Biochemist: The target is the putative regulatory protein CTN_0877 from Thermotoga neapolitana, with this sequence: MYGLINIGFGNVIAGDRVIAIVNPESSPLKRMKDEAKIEGKLIDATYGRKTRSIIITDSNHIILSAIQPETIAQRFMENFYEIEKTLREGKK

The starting minibinder is: SSEEYDGVRIILLARDPETGEIILAVAVEVGEDQPEVSKKKIRKYAKEGYRIEIMVPRGYELVSYEVDEDGRLRVTLRKKEEQ

Predicted structure:
Amino acid sequence: MYGLINIGFGNVIAGDRVIAIVNPESSPLKRMKDEAKIEGKLIDATYGRKTRSIIITDSNHIILSAIQPETIAQRFMENFYEIEKTLREGKK
Amino acid sequence: SSEEYDGVRIILLARDPETGEIILAVAVEVGEDQPEVSKKKIRKYAKEGYRIEIMVPRGYELVSYEVDEDGRLRVTLRKKEEQ
């Protein structure tokens, strides 16, 4: 059970509904926003601050947060996950 | 100890190898079809140049993982014995 994840400014989301958290600098944010807005599935939780994370849900909602992806991911990890070593191999 | 753990949720992280920043975090449920948006993002970032980390739920350990050309993430998990 993943519980609620704080995404800034008193907003929370259901952690088990999150599919992906993406850094907007490495993603075409404008297209994602435009498409979600047209379908009524854009949720802006930045309160006018710079978008630092794009959160994609299993209902195809796009949630914008001013919290960095590292921080949101760490909130997942603190209660439910252990980081395994990076697997670069190799070994088959 | 079964090798298949349907319903277990894992997270794939892709980090920038220079800065260490998380570029992508994607949740994948073992035994479930992956949403197309998840496969698309995994496919994009599983290529060389990014550092991939797999987070598994407490009580499990990762034995192996694989990403295919379509971006499907497959994992083999093992349950840790409880103390």

How does it sit on the target?

Structural biologist: The predictions don't settle on a placement, so there are no reliable starting contacts. All structures and binding effects here are computed rather than measured. Each round is compared with the running best, initially this design.

Biochemist: If the running best acquires I23V, which direction would binding move?

Structural biologist: Downward, the predictions suggest. Valine trims one carbon from a side chain in the binder's second strand. Neither version docks convincingly, so I can't point to a lost contact. The start remains the running best.

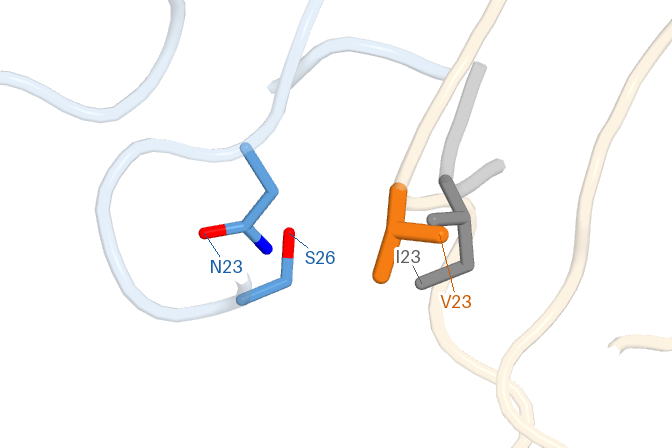
Binder swap I23V near target N23 and S26, with the old side chain gray, the new one orange and target residues blue. These views use one predicted model apiece and draw its polar contacts as dashes; the text follows the consensus of the predictions, so the two can differ.

Biochemist: Is the interaction likely to be reinforced by I23V together with K40E?

Structural biologist: No, it is predicted to be undermined. The added swap turns a positive charge negative in the binder's helix. The placement stays uncertain, and neither swap is kept.

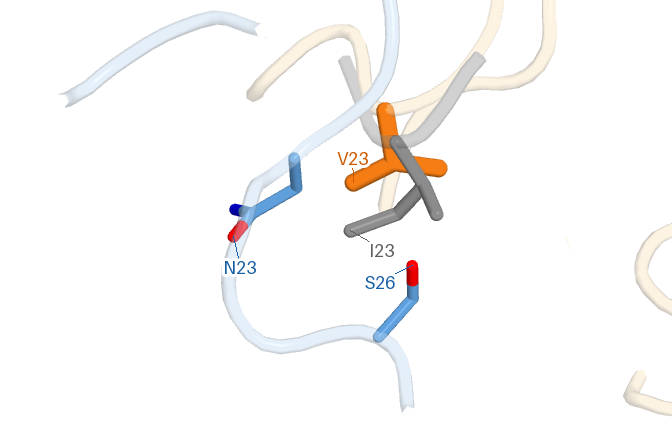
The I23V swap from this pair, with target N23 and S26.

Biochemist: Does the variant with I22K and A25Y lose affinity?

Structural biologist: Yes, predicted affinity is lost. A hydrophobic loop residue becomes charged, and a small side chain in the second strand becomes a bulky ring. Either could be responsible, and both are dropped.

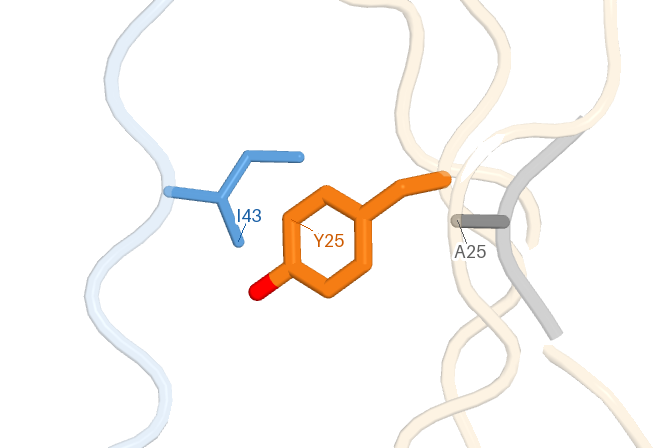
A25Y with target I43, the old binder laid onto the new pose.

Biochemist: Is binding diminished in the Y65I variant?

Structural biologist: Yes, computed binding is diminished. Isoleucine generally suits strands, but here in the fourth it is no substitute for tyrosine. There is no dependable interface to explain why, and Y65 stays.

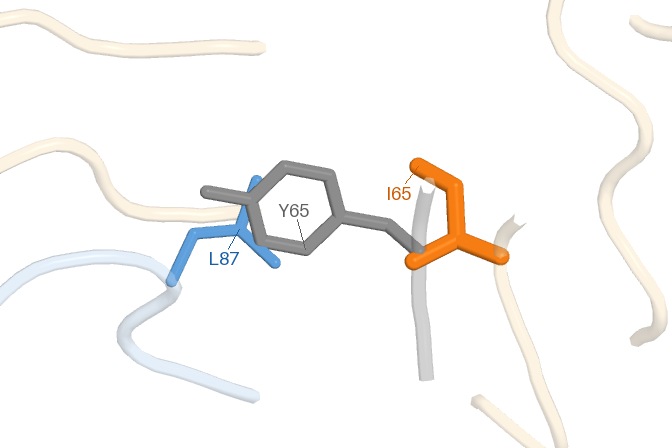
Binder swap Y65I with target L87.

Biochemist: Do R15K and E21H make the binder stick better?

Structural biologist: No, they make predicted binding worse. The first strand keeps its positive charge, with fewer hydrogen-bond donors, while a loop loses a negative charge. Their partners, if any, are unresolved, and the pair is set aside.

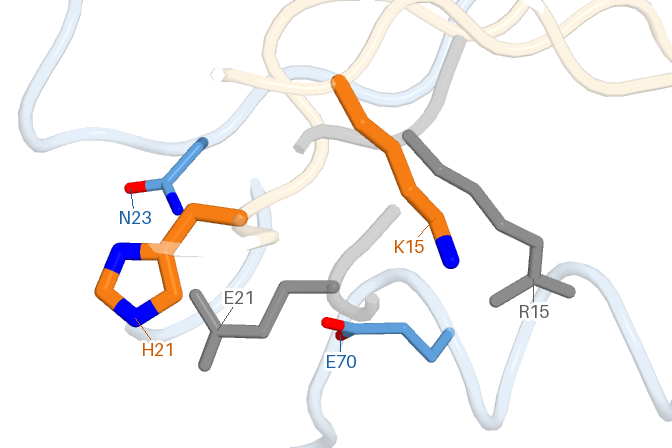
Binder swaps E21H and R15K with target N23 and E70.

Biochemist: Which direction does binding move with K44Y?

Structural biologist: Downward, as modelled. An aromatic ring replaces a flexible, charged side chain on the helix, and the binder still finds no definite seat. K44 stays.

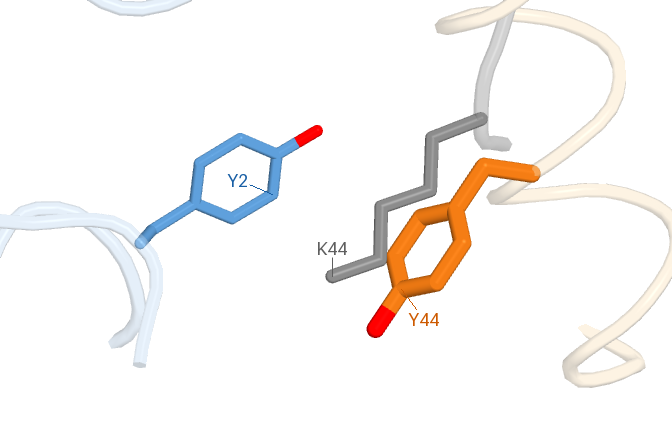
K44Y with target Y2, the old binder overlaid on the new pose.

Biochemist: Suppose the running best acquires R15K and I52H. Where would binding go?

Structural biologist: It is expected to fall, so neither is kept. Histidine puts a polar ring at a hydrophobic position in the third strand. R15K now appears in two losing pairs, but without testing it alone we can't blame it.

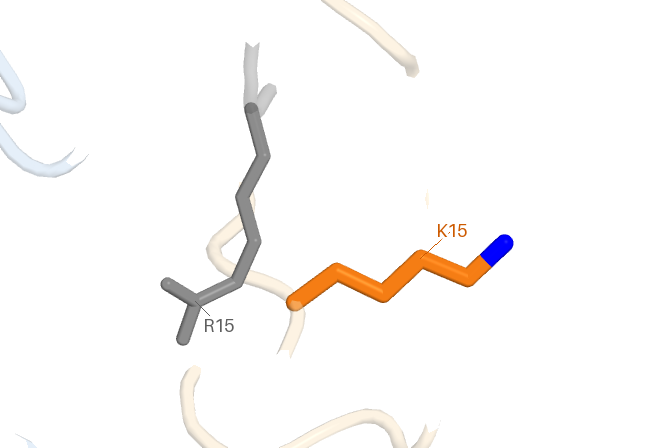
R15K, the old binder laid onto the new pose, with no target residue close enough to draw.

Biochemist: Is K40E alone likely to reinforce the interaction?

Structural biologist: No, the prediction has it undermined. This time the helix's charge reversal is isolated, so lysine is preferred to glutamate in this background, although no trustworthy contact explains the preference. K40 remains.

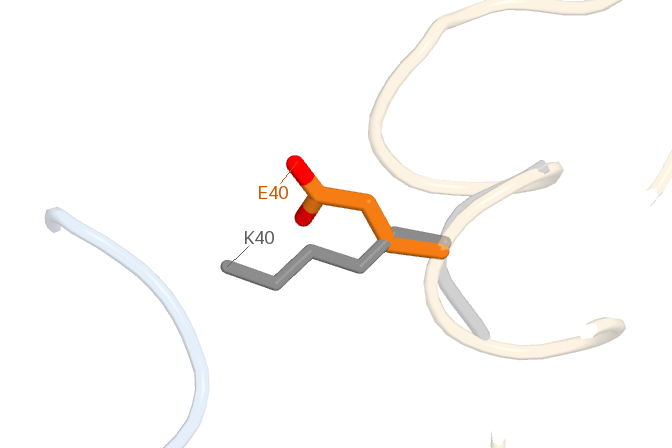
K40E, the old binder overlaid on the new pose, with no target residue in drawing range.

Biochemist: Does the variant carrying R9E and V56F lose affinity?

Structural biologist: Yes, computed affinity drops. One swap reverses a charge in the first strand, and the other enlarges a hydrophobic loop residue. Their effects can't be separated, and both are discarded.

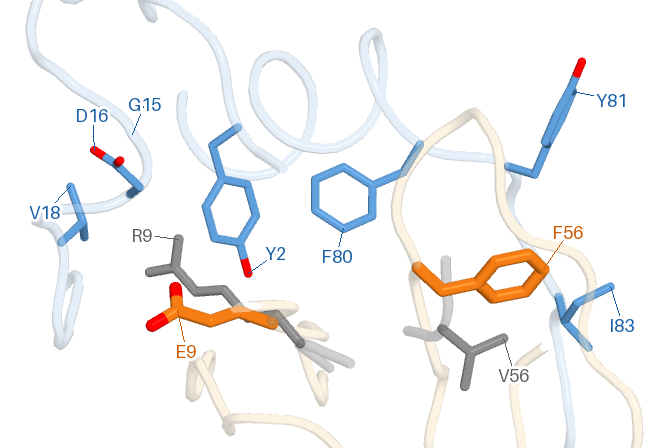
R9E and V56F with target residues including G15, D16, V18, F80 and Y81.

Biochemist: Is binding diminished with I54K and Y65W?

Structural biologist: Yes, it is predicted to diminish. The third strand gains a charge in place of a hydrophobic group, and the fourth gains a larger ring. Docking remains too uncertain to give a cause, and neither carries forward.

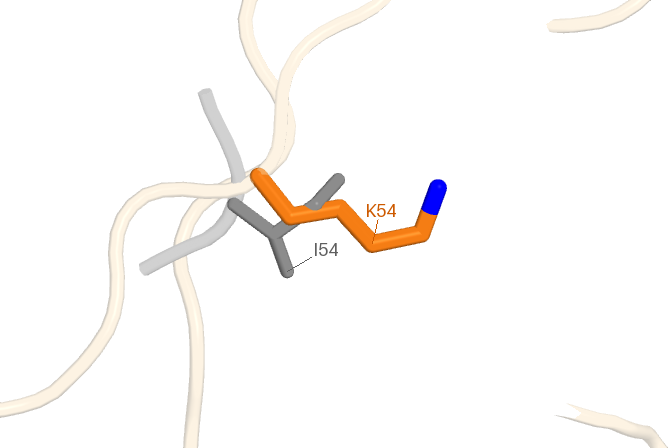
Binder swap I54K, with no target residue near enough to show.

Biochemist: Does L62V help the binder stick?

Structural biologist: No, modelled binding gets worse. Valine shortens this fourth-strand side chain and branches closer to the backbone. That might alter packing, but I have no firm contacts to support it. L62 stays.

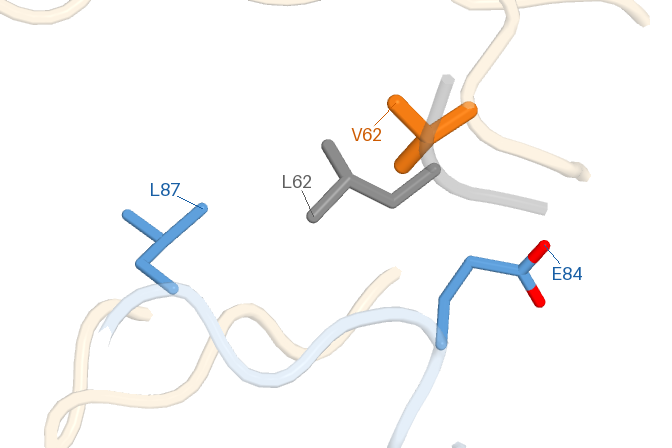
Binder swap L62V with target E84 and L87.

Biochemist: Which way does binding move with R9I?

Structural biologist: Downward, by prediction. A hydrophobic side chain replaces the first strand's arginine without establishing a clear placement. The running best is still the starting design.

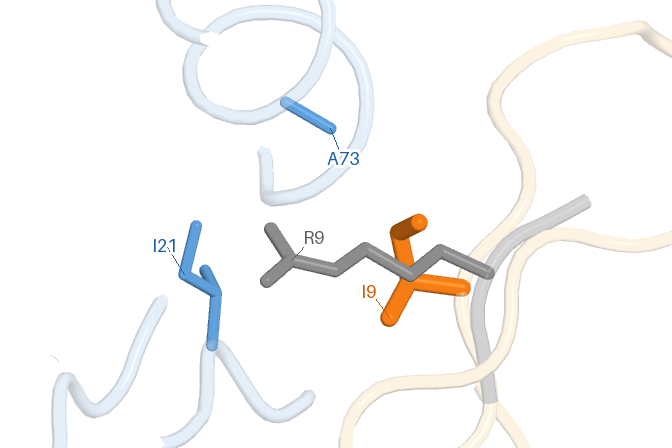
R9I with target I21 and A73, the old binder laid onto the new pose.

Biochemist: If the running best acquires A27R and K41L, which direction would binding move?

Structural biologist: Upward, by a large predicted margin, and the binder now has a well-defined position. Its R27, in the second strand, hydrogen-bonds to the backbone of target D16 and V18, while its own backbone pairs with target I19. On the binder's helix, L41 rests against target V22.

Arginine has the reach and the donors to engage backbone carbonyls, which alanine's side chain cannot do. Leucine plausibly suits a valine neighbour better than charged lysine does. Since the swaps arrive together, neither gets sole credit. Both enter the running best.

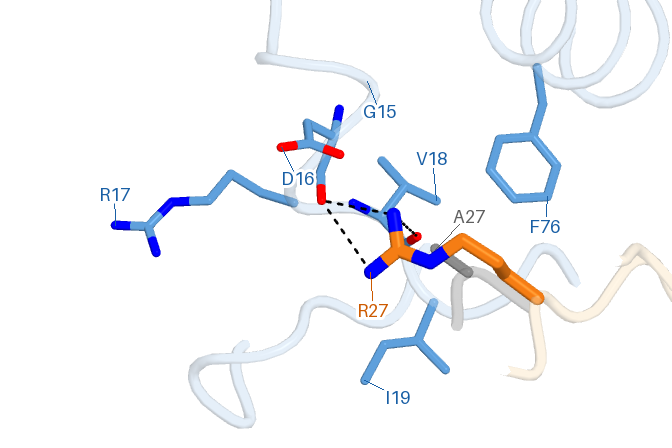
Binder swap A27R with target G15, D16, R17, V18, I19 and F76.

Biochemist: Is the interaction likely to be reinforced by I22Q and R27M?

Structural biologist: No, it is predicted to be severely undermined. Binder M27 keeps the backbone pairing with target I19 and lies against V18, I19 and F76, but arginine's hydrogen bonds are gone. In the binder's loop, I22 touches target E70 and A73 and bonds to E70 through its backbone. Q22 still touches E70, but loses A73 and bonds to the backbone of target P69 instead.

The binder also shifts, separating its I11, V26 and P57 from target F76, A20 and F80, respectively. Losing either set of anchoring contacts could cause that, so I22 and R27 both stay.

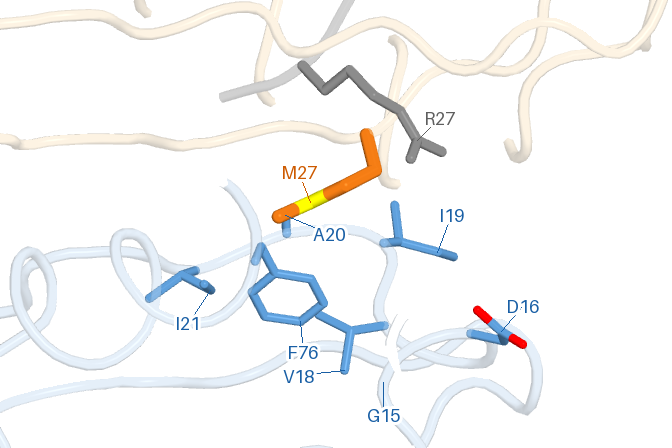
R27M with target residues including D16, V18, I19 and F76.

Biochemist: On this running best, does the I23V variant lose affinity?

Structural biologist: No, it gains predicted affinity and becomes the running best. Both residues make the same backbone hydrogen bond with target N23. The differences lie elsewhere: binder L24 and Y45 now meet target V22, while binder R15 loses its salt bridge to target E70 and binder V26 leaves target A20.

Perhaps the smaller side chain lets the strand and helix settle around V22. The same swap is unfavorable in the starting design, so its benefit seems to depend on the interface formed with R27 and L41.

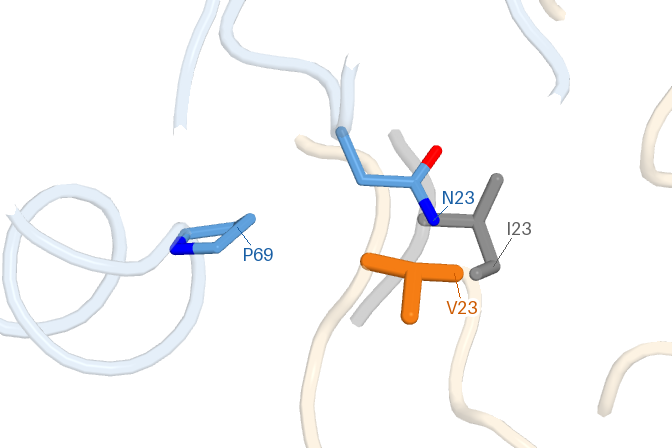
Binder swap I23V with target N23 and P69.

Biochemist: Is binding diminished in the variant with I22V and L41P?

Structural biologist: Yes, computed binding is greatly diminished. In the running best, L41 nestles among target V22, P28 and L29, whereas proline holds no lasting contact. Binder Y45 also loses target V22. At binder position 22, valine still touches target E70 but gives up the hydrogen bond and the contact with A73.

Proline lacks a backbone amide hydrogen and tends to disrupt helices, making it a natural suspect, though the loop swap may contribute. Neither is kept.

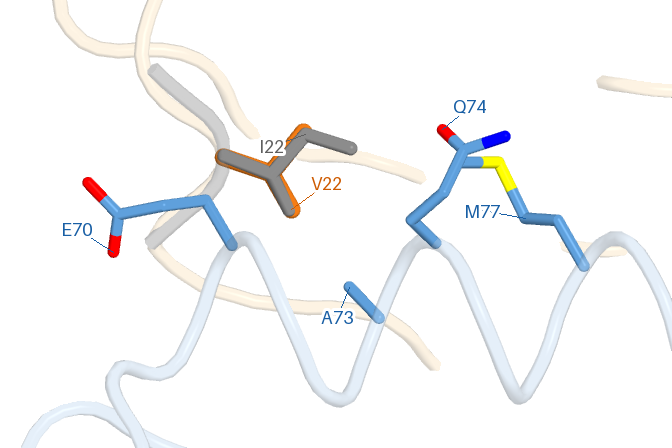
Binder swap I22V with target E70, A73, Q74 and M77.

Biochemist: Does A25I make the binder stick better?

Structural biologist: No, it makes predicted binding worse. This second-strand position keeps its backbone bond with target I21 and its contact with F76, and isoleucine also reaches A73. Binder R9 gains a salt bridge to target D16, and binder V23 and K44 pick up target S26 and S27, respectively.

However, binder I22 loses target A73, L24 loses target V22, and R27 loses its bond to target V18. My inference is that the extra bulk nudges the strand away from more valuable interactions. A25 stays.

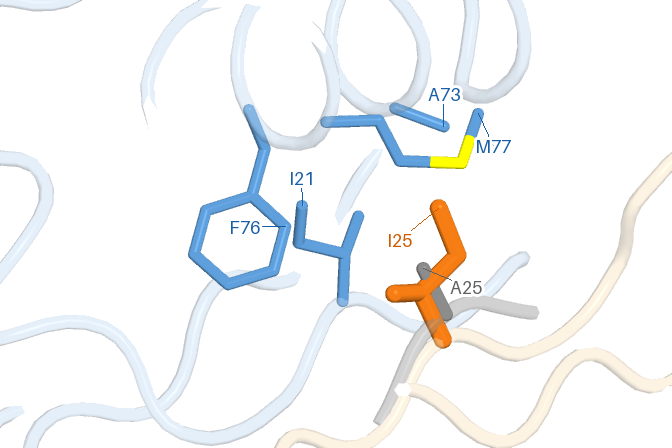
Binder swap A25I with target I21, A73, F76 and M77.

Biochemist: Which direction does binding move with I22R and Y45F?

Structural biologist: Sharply downward in the prediction, and the binder no longer has a reliable placement. Beforehand, its I22 contacts target E70 and A73, and its Y45 leans on target V22. Arginine brings length and charge to the loop, while phenylalanine removes a hydroxyl from the helix residue. A positive charge near E70 might look attractive, but the pair fares badly, and there are no new contacts to show why. Both are dropped.

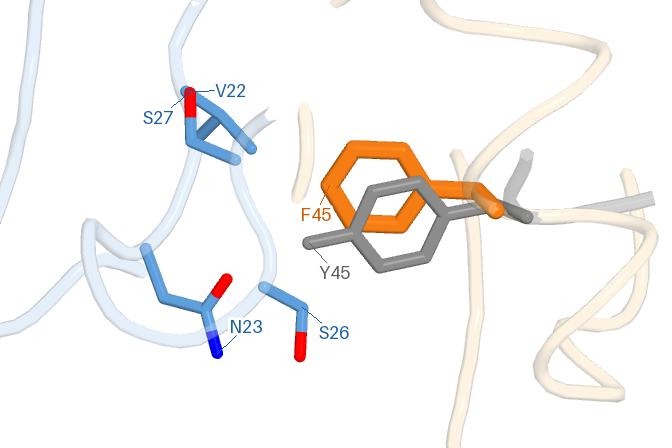
Y45F with target V22, N23, S26 and S27, the variant laid onto the earlier design's pose.

Biochemist: Which design is best overall?

Structural biologist: The one carrying I23V, A27R and K41L. It has a confidently modelled interface and far better predicted binding than the start. Its sequence is: SSEEYDGVRIILLARDPETGEIVLAVRVEVGEDQPEVSKKLIRKYAKEGYRIEIMVPRGYELVSYEVDEDGRLRVTLRKKEEQ

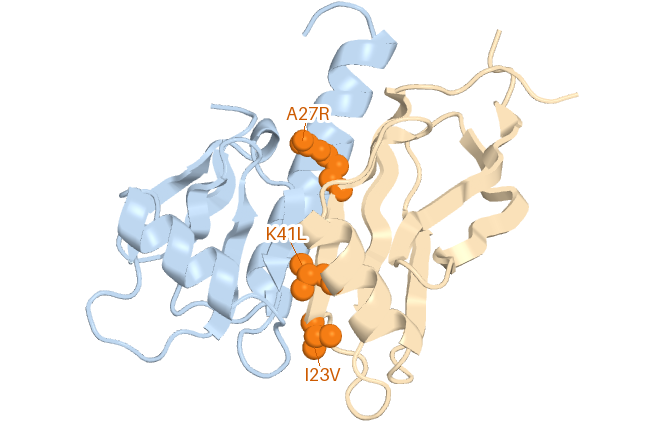
The whole final complex, with the target pale blue, the binder pale orange and side chains that differ from the start as orange spheres.

Biochemist: What does this target want from a binder?

Structural biologist: The predictions favor a strand paired alongside the target's own, with backbone bonds from binder V23, A25 and R27 to target N23, I21 and I19, respectively. In that arrangement, they prefer valine to isoleucine at 23 and alanine to isoleucine at 25. Position 27 appears to suit a long hydrogen-bond donor that reaches the target backbone at D16 and V18.

They also favor largely hydrophobic packing around that strand. From the binder's helix, L41 covers target V22, P28 and L29, Y45 joins it on V22, and V37 meets target M32 and I56. Along the target's helix, binder I22 meets E70 and A73, while binder I11, L13, M55 and P57 collectively cover F76, M77, F80 and Y81.

They argue against extra bulk at binder position 25, even when it adds contacts. Proline at 41, methionine at 27 and replacements for I22 also look worth avoiding, though that evidence comes only from paired swaps.